The starting design is an 89-residue minibinder that lies against a bacterial HepT-like domain-containing protein, mainly through its third and fourth helices. Every structure and binding effect described here is computed, not measured.

Target sequence: MNGAVQRLRAEVQSDRRAIDALVAELRELGLGPAASAGDLARAAVALHHAYSAFESIMLRVARQLEGEPPDGPDWHLTLLESMGLALEGIRDPLWSSRVIAGLRRLMAFRHFFRHAYTVPLDGERLSELREGLLEIHAIASEDLDHLDAFLQALAEPPGSSSD

Starting design: MSKKLEKLKKIVVDFFKKNGIDFTDPLYSAFENKIEGKDYSDKDQDDIVLFVASAILDDIYYDSNPEEYREKEDELIQKLLKEIDKEDD

Predicted starting complex, target first:
Amino acid sequence: MNGAVQRLRAEVQSDRRAIDALVAELRELGLGPAASAGDLARAAVALHHAYSAFESIMLRVARQLEGEPPDGPDWHLTLLESMGLALEGIRDPLWSSRVIAGLRRLMAFRHFFRHAYTVPLDGERLSELREGLLEIHAIASEDLDHLDAFLQALAEPPGSSSD
Amino acid sequence: MSKKLEKLKKIVVDFFKKNGIDFTDPLYSAFENKIEGKDYSDKDQDDIVLFVASAILDDIYYDSNPEEYREKEDELIQKLLKEIDKEDD
Repeated sequence: MNGAVQRLRAEVQSDRRAIDALVAELRELGLGPAASAGDLARAAVALHHAYSAFESIMLRVARQLEGEPPDGPDWHLTLLESMGLALEGIRDPLWSSRVIAGLRRLMAFRHFFRHAYTVPLDGERLSELREGLLEIHAIASEDLDHLDAFLQALAEPPGSSSD
Repeated sequence: MSKKLEKLKKIVVDFFKKNGIDFTDPLYSAFENKIEGKDYSDKDQDDIVLFVASAILDDIYYDSNPEEYREKEDELIQKLLKEIDKEDD
């Protein structure tokens, strides 16, 4: 039995649960005109943690199914774009095109996030990012269900043939 | 400046020093710019400290080693939350 594939499944589900919890937290934050500085900070952190969890899933898939993940100066984008492509003999696309587009917007926020301690946070912009994440969350969950079914089939013994 | 806020700031600075990161002056500058002179509640201050810590760790670690970033951030966040969750009254 291939323990590495079962470990990948467990790790993906762990990151998936983290994303679900972050989405639930984000739904409850008030990001309107009366939002406190703490609510804005909380939302920024939660959005960043959600992106980080999505990227962790992609890194695990790349490492376990494809070999070394991409490196170099643009490796975040290279990784994300690759997850929209079928890799013949390896895997189907991980993400549907709408999820790719949504994650690209969160990646752009992450580039801002690393320097956001020097500038004010914008509640309207954070609210837009939250809505974008919420929009793709159900679609991404379906994509991850397909990934898990693929990984389950991959973990099955090859001797299931009737002949 | 509350005693709790000063403890939280020290936790962050000490964490960076422990990990060999000479970032003390920029950290104090960030806390000063984001919190000092502002009329924030203790809860708002706690959330802002968590945000500053996370953002700076991303700046330092995430591009080169995202797994190390996640481990370091989780360690630091847990230390901060332990202090935040203490009851002082």

On binder helix 3, F51 sits in a hydrophobic pocket formed by target A41, A44, V45, F113, A116, Y117 and L121. The end of that helix and the following loop meet target R110 and R114. Helix 4 runs across a more polar surface, from target L59 and R60 to H48 and H49. Each candidate is made from the best design so far, the incumbent, and compared with it.

## Candidate 1

D58S/E67L ranks higher than the starting design and becomes the incumbent. Binder position 58 gives up a salt bridge to target R110 and a hydrogen bond to H48, and its serine rests against target F113 and R114. At position 67, a glutamate that only grazed target R63 gives way to a leucine lying against S56 and R60. Either substitution could account for the gain.

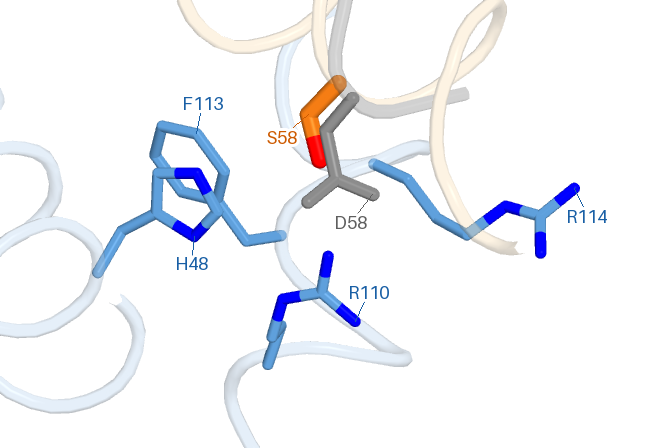
D58S beside target H48, R110, F113 and R114, with the old side chain gray, the new one orange and target residues blue. Only one of the repeated predictions is pictured each time, with dashes for its possible hydrogen bonds; a bond that most other predictions lack is treated as absent in the text.

## Candidate 2

N65D is predicted to strengthen binding and is carried forward. The binder's loop asparagine had no lasting contact, whereas aspartate forms a salt bridge with target R63. Since this substitution comes alone, the new charge pair is the likely cause.

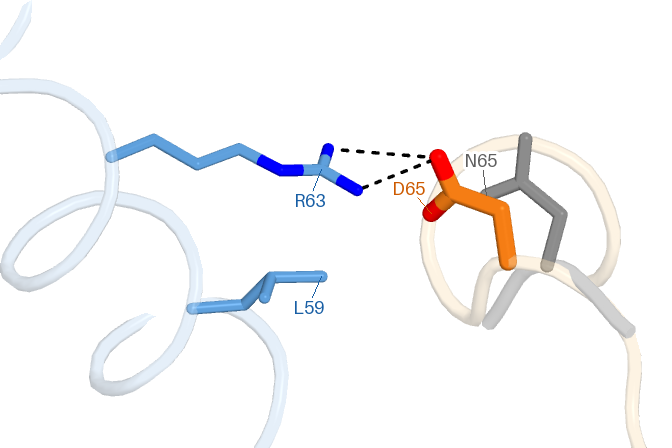
N65D with target L59 and R63.

## Candidate 3

With I48D/L67A, computed binding drops sharply. Alanine 67 scarcely reaches the surface that leucine covered at target S56, L59 and R60. Binder position 48 stays at the fringe of target A37 and A41, but now carries a charge beside these nonpolar residues. Both changes are plausible costs, and neither is kept.

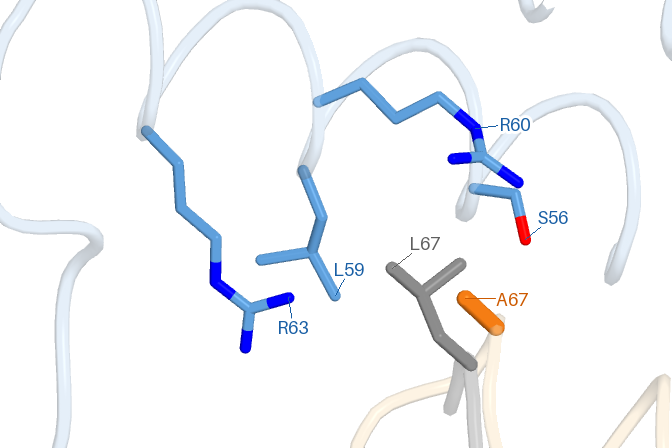
L67A with target S56, L59, R60 and R63.

## Candidate 4

Y40W/D65Y ranks far lower than the incumbent. Tryptophan 40 touches target A37 just as tyrosine did, while tyrosine 65 loses the salt bridge to target R63. That loss fits the lesson of N65D, although the bulkier tryptophan may also contribute.

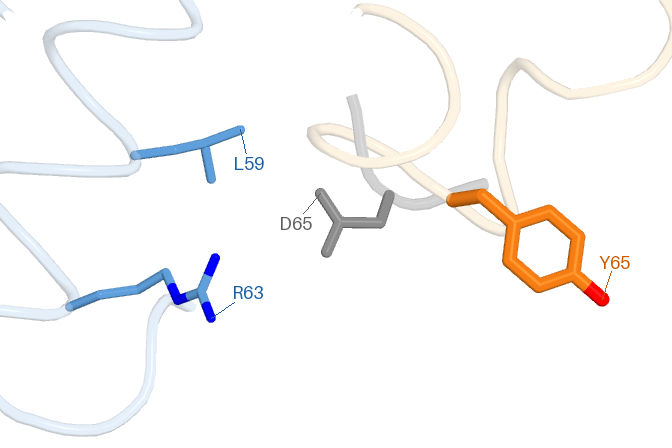
D65Y near target L59 and R63.

## Candidate 5

D47Y/A55S/D74N outperforms the incumbent in silico, and all three substitutions are kept. Serine 55 retains alanine's contacts and adds hydrogen bonds to the backbone of target F113, A116 and Y117; a small hydroxyl can satisfy main-chain groups where space is tight. Tyrosine 47 still lies against target G38 and R42, though without aspartate's salt bridge. Asparagine 74 gains a hydrogen bond to target H49. Their separate contributions are unknown.

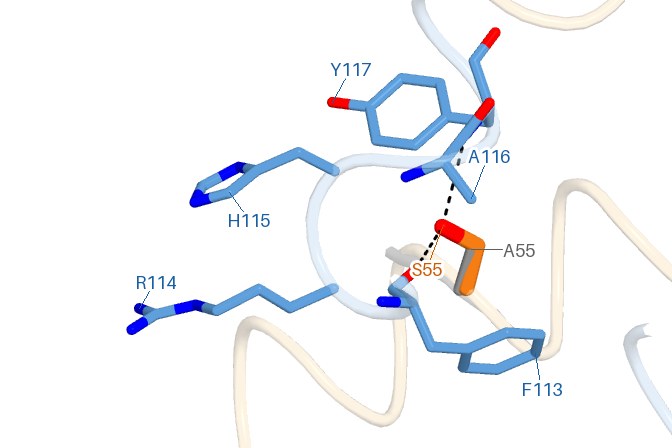
A55S beside target F113, R114, H115, A116 and Y117.

## Candidate 6

Y62E/L67E/R70Y leaves computed binding about level, so the incumbent stays. Binder position 62 exchanges contacts with target R110 and H111 for a salt bridge to R114, while binder D59 loses its own bridge to that arginine. Glutamate 67 trades leucine's packing for a charge pair with target R63. Tyrosine 70 hydrogen-bonds to target D15 in place of a salt bridge. Gains and losses may cancel.

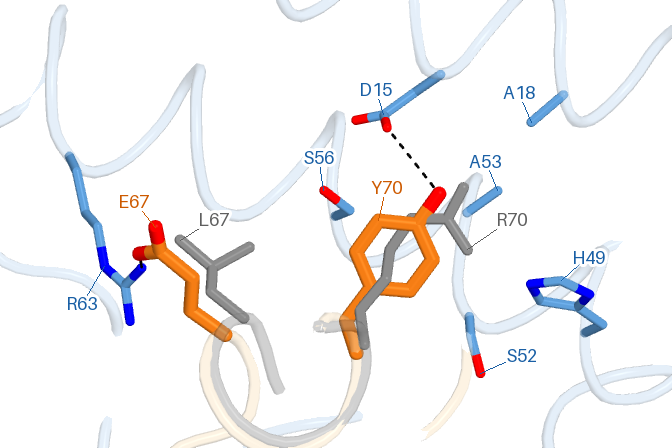
R70Y and L67E with target D15, S52, A53, S56 and R63.

## Candidate 7

D44L/D59T is predicted to bind much more weakly. Leucine 44 cannot make aspartate's hydrogen bond to the backbone of target G38. Threonine 59 reaches the backbone of target R114 but forfeits the salt bridge, and binder Y62 loses its hold on target H111. Removing either aspartate could be responsible.

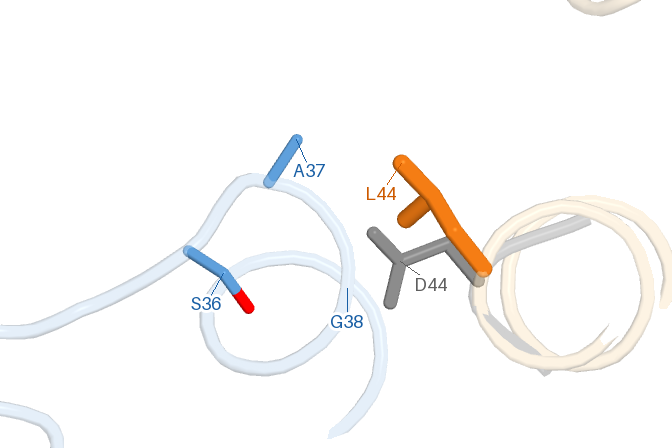
D44L next to target S36, A37 and G38.

## Candidate 8

Y47D/S54Y/Y62S underperforms by a wide margin in silico. Aspartate 47 recovers its salt bridge to target R42, and tyrosine 54 extends to target H49. Serine 62, however, replaces broad contact across target R110, H111 and R114 with a hydrogen bond to R114. The lost ring at 62 or crowding at 54 may outweigh the additions.

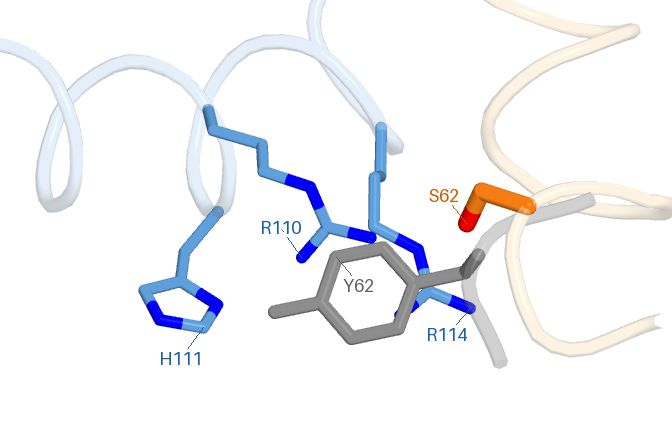
Y62S with target R110, H111 and R114.

## Candidate 9

Computed binding falls steeply with S55T/Y62Q/Y69K. Threonine 55 has a hydroxyl yet loses serine's hydrogen bonds to the target backbone, perhaps because its extra methyl group restricts its orientation. Glutamine 62 lets go of target R110 and H111, and lysine 69 loses the hydrogen bond to target H48. No single loss can be blamed.

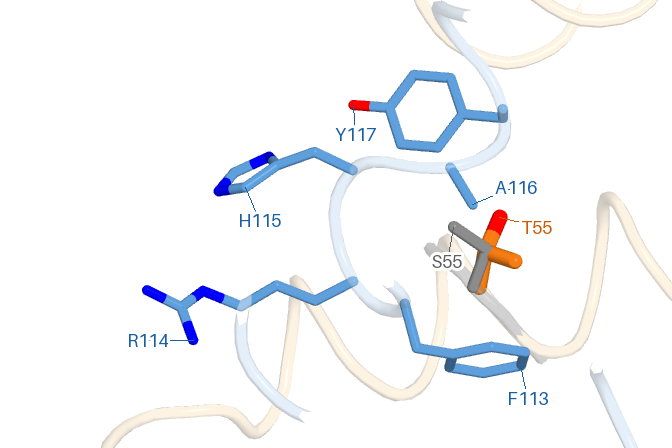
S55T beside target residues F113 through Y117.

## Candidate 10

Y69R ranks about the same as the incumbent and is not adopted. Tyrosine's hydrogen bond to target H48 is replaced by a salt bridge to target E55. The arginine also comes close to target R110, whose like charge may offset the benefit.

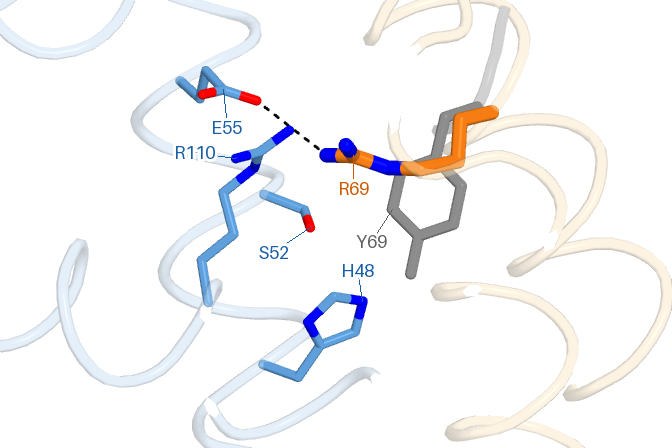
Y69R among target H48, S52, E55 and R110.

## Candidate 11

E73K makes little difference to predicted binding and is set aside. Lysine keeps glutamate's contact with target H49 but not its hydrogen bond to S52. Tolerance of a charge reversal suggests that the sign of the charge matters little here.

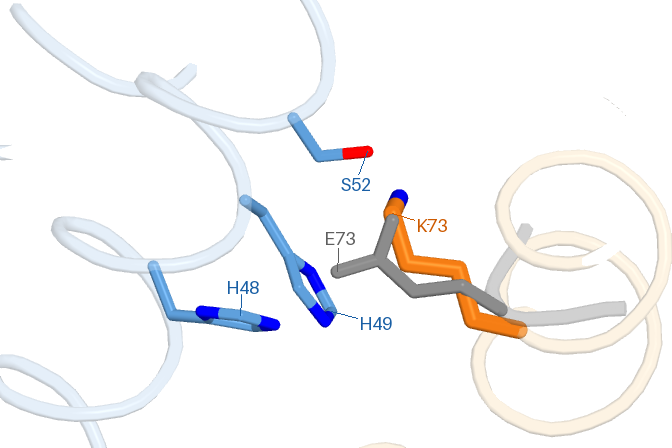
E73K with target H48, H49 and S52.

## Candidate 12

L67Y is predicted to weaken binding. The tyrosine leaves target S56, reaches R63 and hydrogen-bonds to the backbone of R60, while binder Y62 loses contact with target R110. The larger ring may displace the neighboring binder loop at a cost that the new bond does not repay.

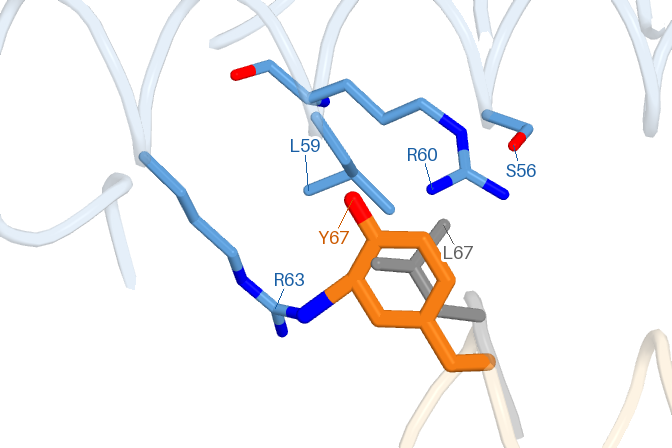
L67Y against target S56, L59, R60 and R63.

## Candidate 13

F51Y ranks lower than the incumbent. The ring keeps all its pocket contacts and adds hydrogen bonds to the backbone of target A116 and Y117, but binder S55 loses its bond to A116. The new hydroxyl may compete with that serine, and burying it also means stripping away its water.

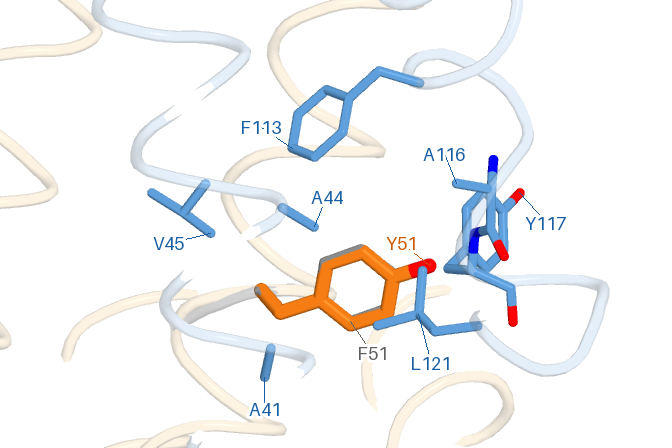
F51Y among target A41, A44, V45, F113, A116, Y117 and L121.

## Candidate 14

L67F/R70E is predicted to bind far more weakly. Glutamate 70 gains a hydrogen bond to target S56 but puts a negative charge beside target D15, where arginine made a salt bridge. Phenylalanine 67 keeps leucine's contacts and adds target R63. Repulsion is a likely cost, though L67Y suggests that a ring at 67 may also hurt.

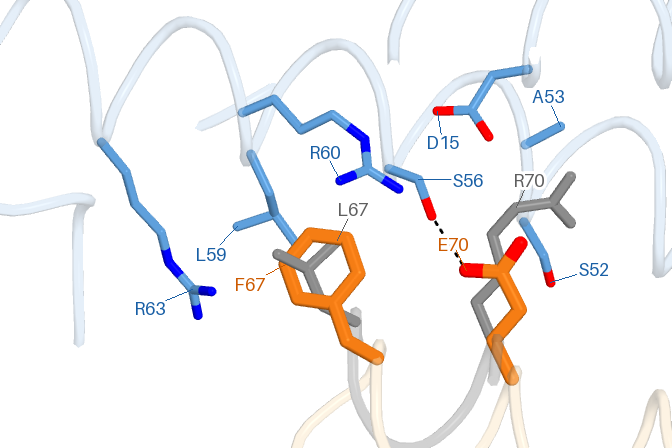
L67F and R70E with target D15, S56, L59, R60 and R63.

## Candidate 15

I21V/Y62E/R70Y performs about as well as the incumbent in silico and is not kept. Binder position 21 has no lasting target contact before or after. As in candidate 6, glutamate 62 pairs with target R114, and tyrosine 70 hydrogen-bonds to target D15 while covering S52, A53 and S56. The similar outcomes suggest that leucine and glutamate serve comparably at 67 in this background.

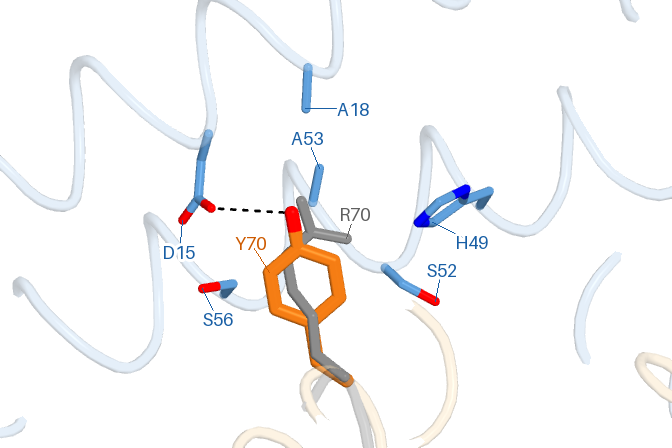
R70Y with target D15, A18, H49, S52, A53 and S56.

## Candidate 16

Y62W/L67D/Y69N ranks much lower. Tryptophan 62 engages target H76 and leaves H111. Aspartate 67 exchanges leucine's packing for a salt bridge to target R63, and the short asparagine 69 no longer reaches target H48. The penalty may be spread over all three positions.

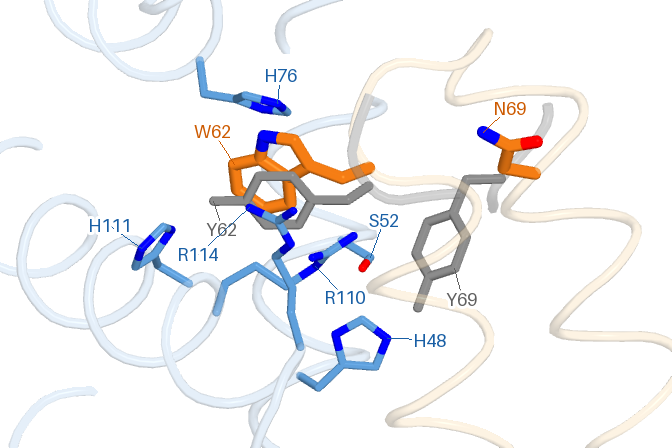
Y62W and Y69N with target H48, H76, R110, H111 and R114.

## Candidate 17

Computed binding is essentially unchanged by F51L, and the incumbent stands. Leucine still meets target A41, V45, F113 and L121, although it loses A44, A116 and Y117. Set beside F51Y, this suggests that the pocket depends more on a nonpolar occupant than on an aromatic one.

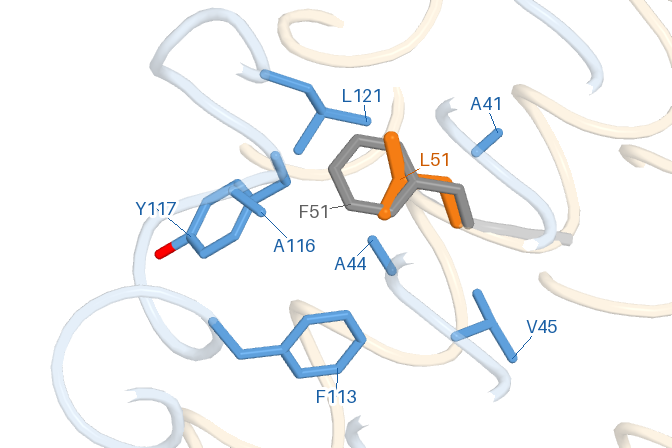
F51L among target A41, A44, V45, F113, A116, Y117 and L121.

## What the target favors

The best design overall is candidate 5, which carries D47Y/A55S/D58S/N65D/E67L/D74N. It ranks far higher than the starting design, and its interface is predicted with confidence.

Final design: MSKKLEKLKKIVVDFFKKNGIDFTDPLYSAFENKIEGKDYSDKDQDYIVLFVASSILSDIYYDSDPLEYREKENELIQKLLKEIDKEDD

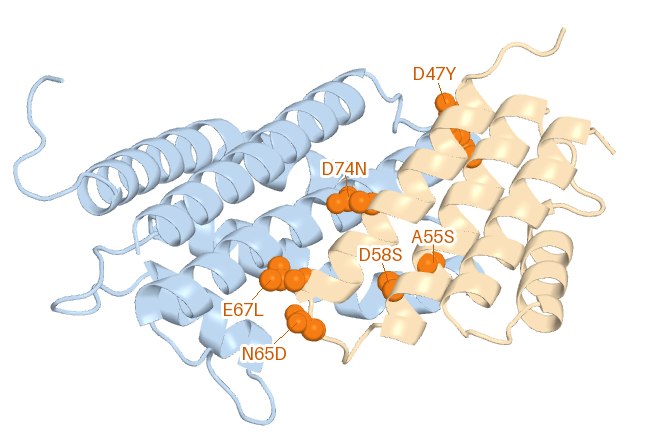
The final complex, with the target pale blue, the binder pale orange and side chains that differ from the start as orange spheres.

On binder helix 3, the predictions favor a nonpolar phenylalanine or leucine at 51, and disfavor tyrosine there. The best design surrounds it with a serine at 55 that bonds to the target backbone, small side chains at 54 and 58, and aspartates at 44 and 59 facing target G38 and R114. Support for these surrounding positions comes only from combined substitutions.

In the following loop and helix 4, the clearest predicted preference is aspartate at 65, opposite target R63. Leucine suits 67, where glutamate is tolerated in one combination and aromatic rings are best avoided. Position 70 favors a hydrogen-bond donor for target D15, arginine or tyrosine, over a negative charge. Tyrosine or glutamate at 62 and tyrosine or arginine at 69 preserve computed binding, while the other replacements there appear only in much lower-ranked combinations. Position 73 accepts either charge. Throughout, the predictions favor a polar group that adds an interaction without disturbing those its neighbors already make.